# Tuning a nanobody against a barstar domain-containing protein

The starting design was a 118-residue nanobody (VHH) modelled against a largely helical, acidic face of a barstar (barnase inhibitor) domain-containing protein from Actinomycetes. Every structure and binding effect described here was computed, not measured.

Target sequence: MPAWLSVALWSREYQRQGRPDAPAGQVFALGGQHIVDRDTFYCAIGEAINGPGGYFGWNLDALDDCLRGGWGATTPFTLHWDFSAEARTRLAELVPAGDRELALFDLLLEIFEERGVSVILR

Starting nanobody: EVQLVESGGGLVQPGGSLRLSCAASGFTLSKYGMSWVRQAPGKGLEWIGRILRLQYIKYNPSLQSLVTISRDNSKNTLYLQMNSLRAEDTATYYCARDIKYKDYYDYWGQGTTVTVSS

Structure prediction before any mutation:
Amino acid sequence: MPAWLSVALWSREYQRQGRPDAPAGQVFALGGQHIVDRDTFYCAIGEAINGPGGYFGWNLDALDDCLRGGWGATTPFTLHWDFSAEARTRLAELVPAGDRELALFDLLLEIFEERGVSVILR
Amino acid sequence: EVQLVESGGGLVQPGGSLRLSCAASGFTLSKYGMSWVRQAPGKGLEWIGRILRLQYIKYNPSLQSLVTISRDNSKNTLYLQMNSLRAEDTATYYCARDIKYKDYYDYWGQGTTVTVSS
């Protein structure tokens, strides 16, 4: 299922249920063992926060929007990223950032830090 | 002392372009997230976009086709390039330093006014 289609389906279902965000101060576990590219990262973070088939972004901008609230979690929170060294090598895709390119992994960490997510790399 | 000074505003015809500047002093611009925000006369604040420390840029989707944010670290200056301007883009434009954590700003510039008129 393409990530953008998951956005449309999940947002409609989540809003219809009236589900509140998890309160601030939660700890979520992000399993990195199956992250092999950006699409599998977004599947993994969606599952970590919202359970199997869950949604929590499909690109950097959408992830940032989800971190503002209304999508399952309230910042600040802690993210335990297991197998993160492996994920770092697999999320080495270069993303434009101004006049340079940076690894997707590094940009993900910046967005988490900017939004008050403490990422513990394991 | 942290200070942000916007410049480059003025009168421009519809379809025209302007580049706004935001000169920062008292801090290193590249160590912070920075935003551009505007306020049309009689309206509320509208967020334009943000550049993060590593230069990832997020835009307001309704404005994305009109604007480009950039940063010159050697001049400690933030830029907003605006193209294809319309009368509805008439506003005072501010740069602001993002507070980590939320969409809050701890320092603002004085603003520079853009008027789009025939």

Residues are numbered sequentially along each chain, without an antibody numbering scheme. The binder's CDR2 lay across the target's helical stretches L60–R68 and D106–R115 and reached the turn around G98. Its CDR3 met target residues E113 to G116 and R68. All mutations were in the binder, and each was made on the running best and compared with it.

## 1. L52→N

L52, in CDR2, rested against the target's E110 and E114. Asparagine here was predicted to destabilize the complex. The variant gave no reliable pose, but a plausible reason is that leucine covered the nonpolar stems of the glutamates, which a polar amide would do poorly.

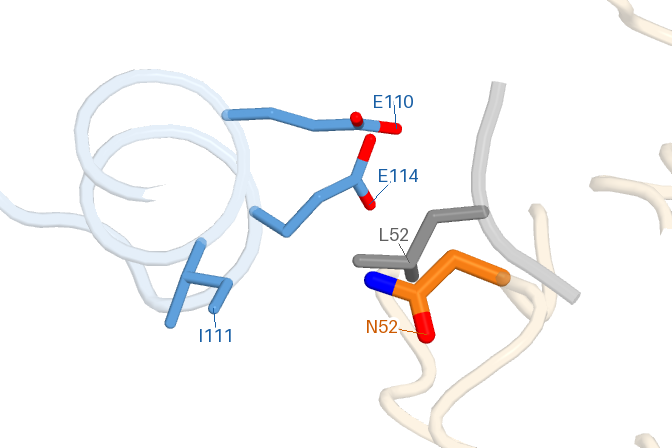
L52→N, with the old side chain in gray, the new one in orange, and target E110, I111 and E114 in blue. Each close-up shows one of several predicted models, with close polar atoms joined by dashes; a bond that most other predictions lack is treated as absent in the text.

## 2. Y56→R

The CDR2 tyrosine Y56 lay against target L60 and L107 and hydrogen-bonded to D61. Arginine was predicted to be severely damaging. Its contacts could not be established. Despite the nearby acids, this spot between the helices probably needs a ring to cover its hydrophobic residues.

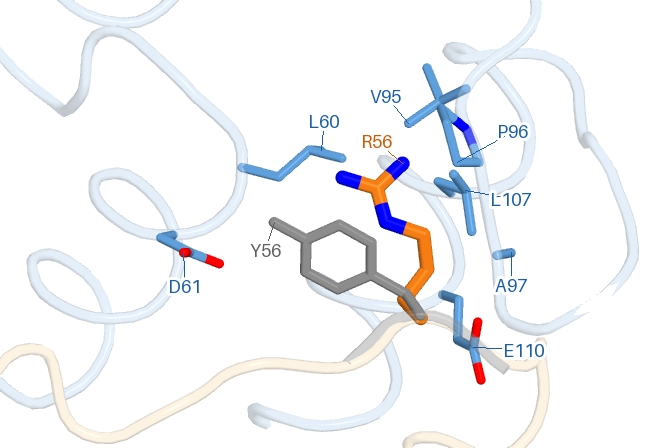
Y56→R laid onto the earlier design's pose, near target L60, D61 and L107.

## 3. K58→R

K58, also in CDR2, touched target D61 and formed salt bridges with D64 and D65, with the target's positively charged R115 close by. The swap to arginine was predicted to be deleterious, and no dependable geometry emerged. Since the charge was preserved, the broader guanidinium group may simply have fitted less well among the aspartates.

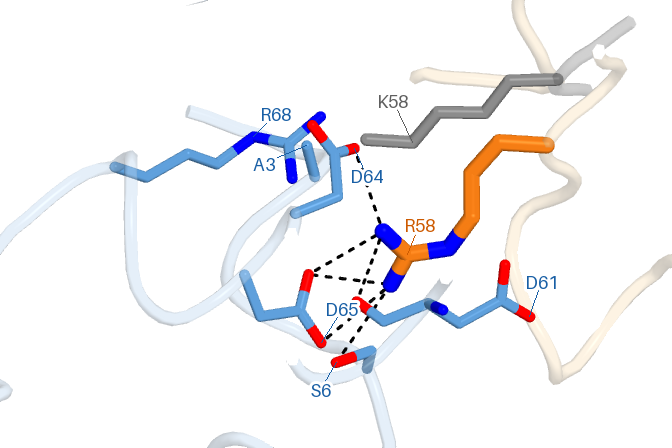
K58→R with target D61, D64, D65 and R68.

## 4. D103→E

In CDR3, D103 paired with the target's R68 and R115, a basic patch on this acidic face. Lengthening it to glutamate was predicted to weaken the complex. The new arrangement was uncertain, though the extra methylene could have pushed the carboxylate out of register with the arginines.

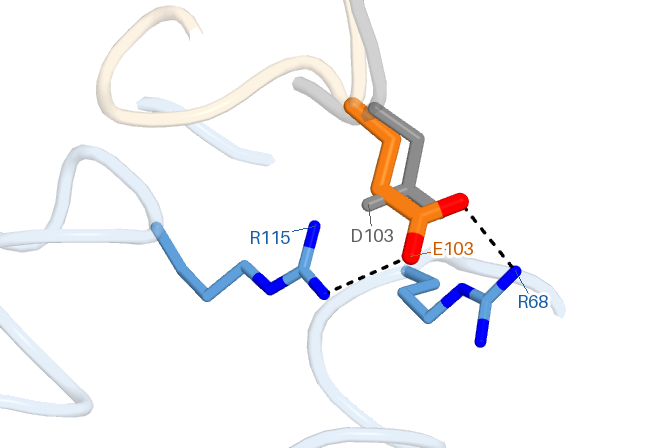
D103→E beside target R68 and R115.

## 5. G33→N

G33, in CDR1, only grazed target E114. Introducing asparagine was predicted to be damaging. Without a trustworthy pose the cause is a guess, but there may have been too little room for an amide beside that glutamate.

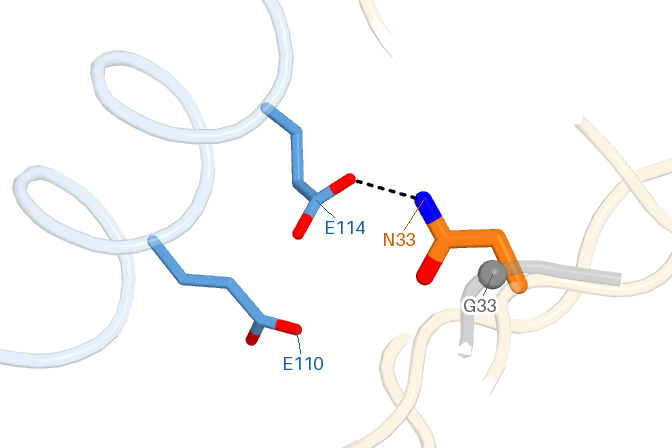
G33→N near target E110 and E114.

## 6. Q55→H

Q55 of CDR2 lay along target A97 and G98, with a main-chain hydrogen bond to the backbone of G98 and a hydrogen bond to D99. The prediction for histidine was deleterious. It could not be placed with confidence. A stiff ring presumably cannot copy the way flexible glutamine follows this turn.

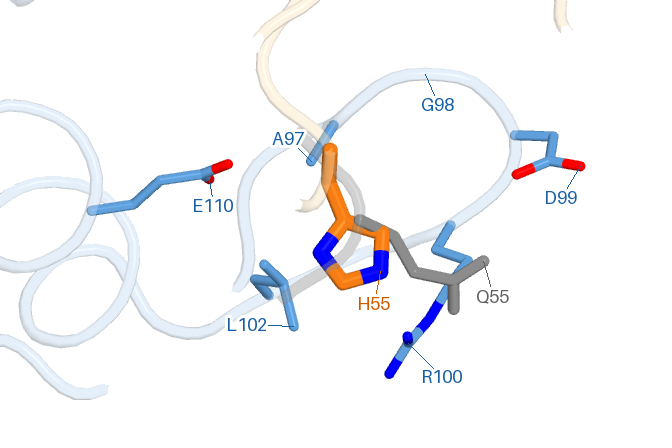
Q55→H with target A97, G98, D99 and R100.

## 7. K58→H

This step put histidine in place of the lysine that bridged target D64 and D65. The mutation was predicted to destabilize the complex, and the binding mode was left unresolved. Histidine is shorter and mostly uncharged at neutral pH, so it likely gave up those salt bridges.

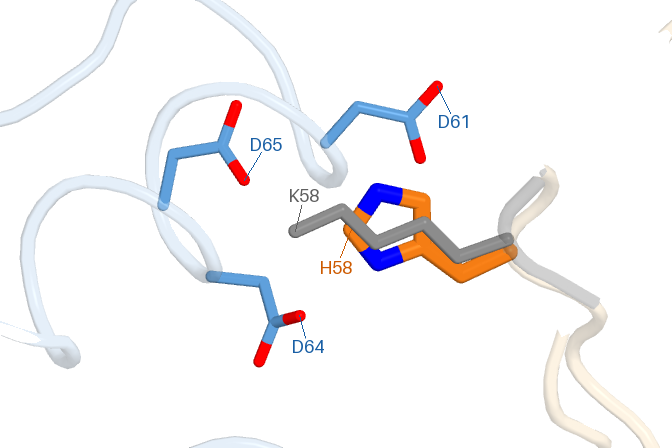
K58→H beside target D61, D64 and D65.

## 8. R53→L

R53, in CDR2, hydrogen-bonded through its backbone to target E110 and formed a salt bridge with E113. Leucine was predicted to be strongly deleterious. No credible pose was obtained. Leucine could in principle keep the backbone bond, which points to the lost charge pairing as the likelier cause.

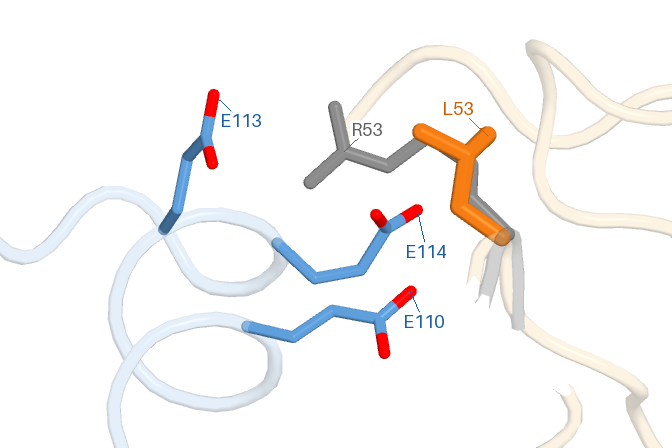
R53→L overlaid on the earlier design's pose, with target E110, E113 and E114.

## 9. L52→R

Here arginine replaced the leucine lying against target E110 and E114. This was predicted to destabilize the complex greatly, and the new contacts remained unknown. Together with the asparagine result, it suggests that a compact nonpolar fit matters more here than a charge complementary to the glutamates.

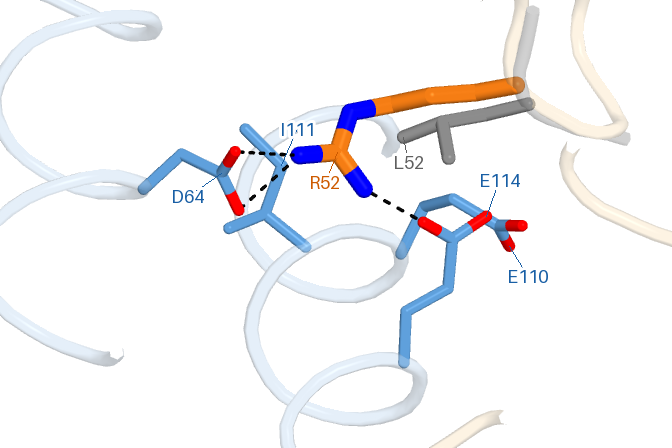
L52→R among target D64, E110, I111 and E114.

## 10. I57→M

I57, in CDR2, made only marginal contact with target D61. Methionine was predicted to be deleterious, so the starting design remained the running best. The variant had no convincing pose, and the original contacts do not explain the loss.

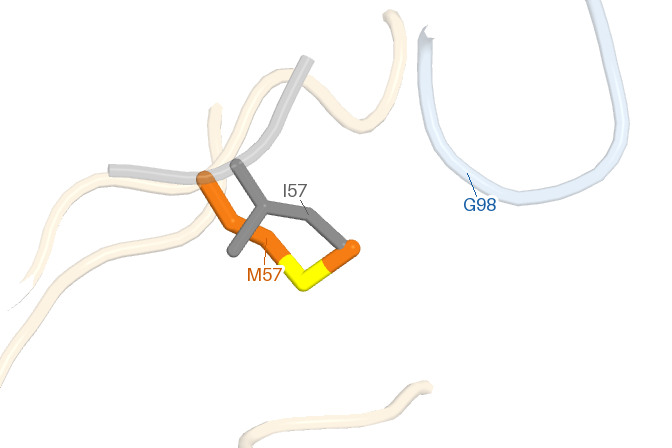
I57→M shown with target G98.

## 11. Y56→W

Tryptophan replaced the tyrosine that touched target L60 and L107 and hydrogen-bonded to D61. The mutation was predicted to stabilize the complex, and it was carried forward in the new running best.

W56 lost the hydrogen bond and, in this model, the contact with L107, but it nestled against target L60, D61, D64 and I111. The larger indole probably filled the space between the helices more completely. Given how arginine fared, aromatic surface appears more valuable here than polar bonding.

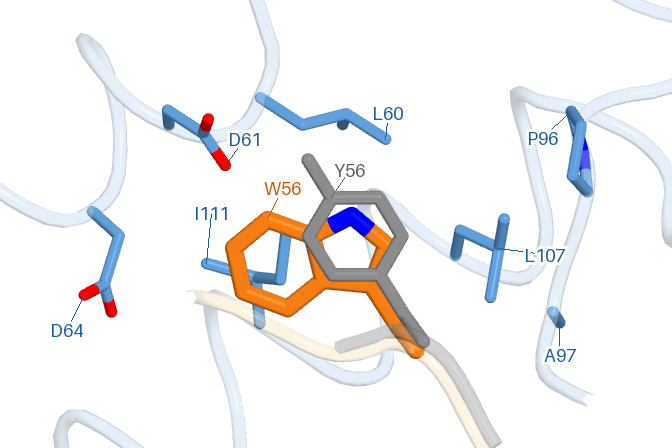
Y56→W with target L60, D61, D64, L107 and I111.

## 12. Q55→V

With W56 in place, valine was substituted for the glutamine that followed target A97, G98 and D99. It was predicted to be highly damaging, and the model offered no firm placement. Valine has no side-chain group to bond with D99, and its branching next to the backbone might also have disturbed the pairing with G98.

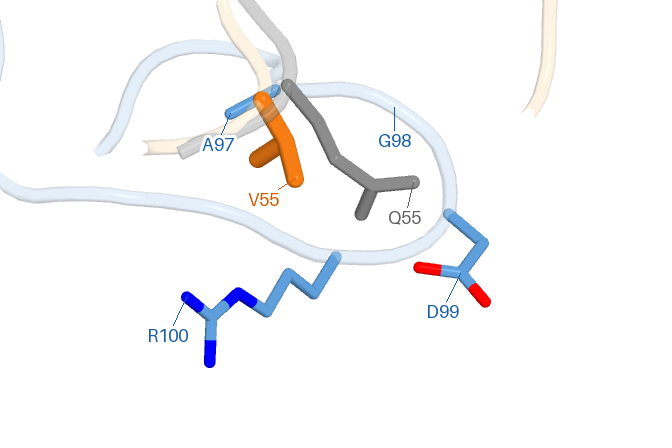
Q55→V near target A97, G98, D99 and R100.

## 13. G33→A

This mutation added a methyl group to the CDR1 glycine at the fringe of target E114. It was predicted to be beneficial, and A33 joined W56 in the running best.

A33 still only brushed E114. Elsewhere, binder K58 gained a hydrogen bond to the backbone of target D61, while binder W56 lost its contact with target D64. The local contacts say little about the gain. A methyl may have filled a small gap or steadied the loop where asparagine was too bulky.

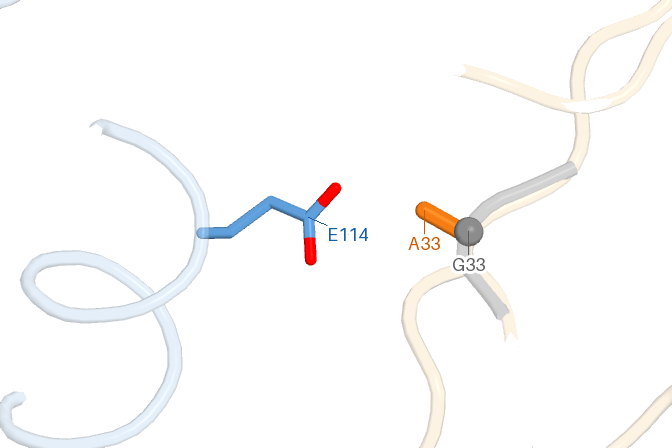
G33→A next to target E114.

## 14. Y101→L

In the running best, Y101 of CDR3 made a backbone-to-backbone hydrogen bond with target E114 and a backbone hydrogen bond to R115, and it leaned on R115 and G116. Leucine was predicted to be damaging and was not kept.

L101 retained the bond to E114 and the contact with G116 but no longer engaged R115. It may have imposed the cost of fitting a bulky side chain without the interactions that offset that cost for tyrosine.

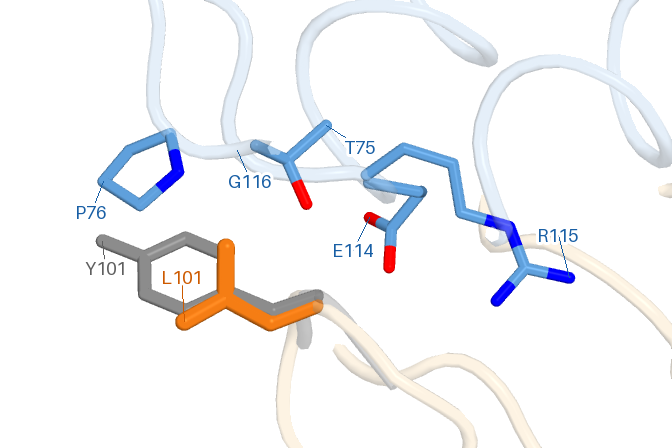
Y101→L with target E114, R115 and G116.

## 15. K58→Y

K58, by now bonded to the backbone of target D61 as well as paired with D64 and D65, was changed to tyrosine. A large destabilization of the complex was predicted. The contacts could not be read reliably, but a neutral ring cannot form salt bridges and probably crowded the aspartates. Lysine had thus outranked arginine, histidine and tyrosine, suggesting that both its charge and its slender shape counted.

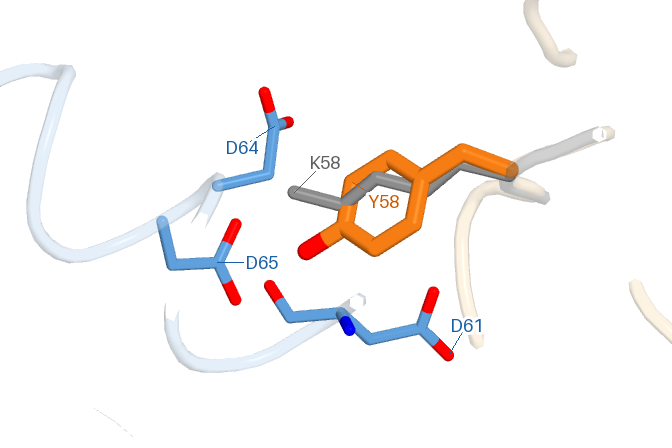
K58→Y superposed on the earlier design's pose, beside target D61, D64 and D65.

## 16. Y101→G

Glycine removed the CDR3 ring that lay over target R115 and G116. The change was predicted to be advantageous, and this variant became the running best.

G101 kept only the main-chain hydrogen bond with target E114. The pose shifted, and binder K58 lost its bond to the backbone of target D61. Those losses do not account for an improvement. One reading is that glycine let the loop settle more comfortably at the end of the helix, a freedom that neither tyrosine nor leucine offered.

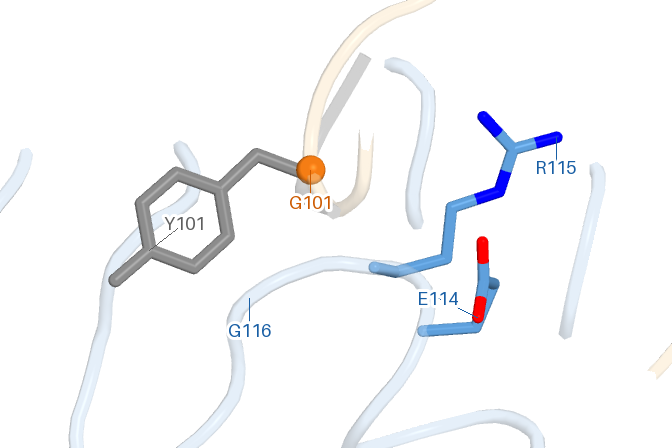
Y101→G beside target E114, R115 and G116.

## The resulting design

The best design overall combined G33→A, Y56→W and Y101→G.

Final sequence: EVQLVESGGGLVQPGGSLRLSCAASGFTLSKYAMSWVRQAPGKGLEWIGRILRLQWIKYNPSLQSLVTISRDNSKNTLYLQMNSLRAEDTATYYCARDIKGKDYYDYWGQGTTVTVSS

It was predicted to form a much more favorable complex than the start, although confidence in the modelled interface was only moderate. In that model, binder A33 rested against target E114, binder L52 also reached target I111, and binder W56 contacted target L60, D61, D64, L107 and I111.

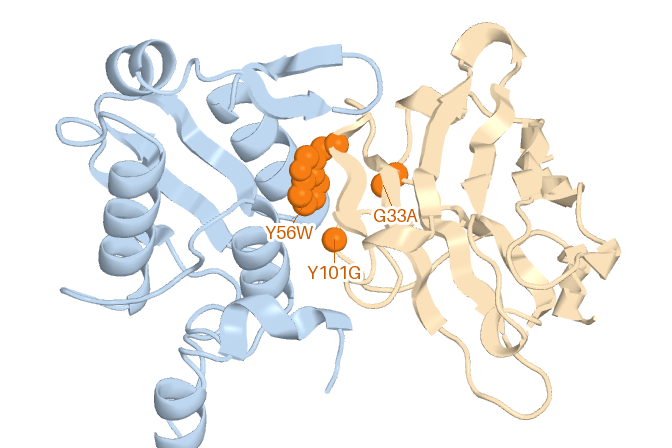
The whole final complex, with the target in pale blue, the binder in pale orange, and the side chains that differ from the start as orange spheres.

## What this target wants from a binder

The predictions favor an interface carried mainly by CDR2, with a nonpolar center. That means a large aromatic at binder position 56, over target L60, L107 and I111, and leucine at 52. Glutamine is preferred at 55 for the target's G98–D99 turn.

Around that center, they favor well-fitted charges: binder R53 for target E113, K58 for target D64 and D65, and D103 for target R68 and R115. Binder R50, L54 and K100 also made contacts but were never varied. Small residues ranked best at 33 (alanine) and 101 (glycine), both next to target E114.

The predictions argue against arginine at 52 or 56, however acidic the surroundings, and against an amide at 33 or 52, methionine at 57, or loss of the positive charge at 53 or 58. Even the charge-preserving swaps at 58 and 103 were disfavored, so side-chain length and shape appear to matter alongside charge.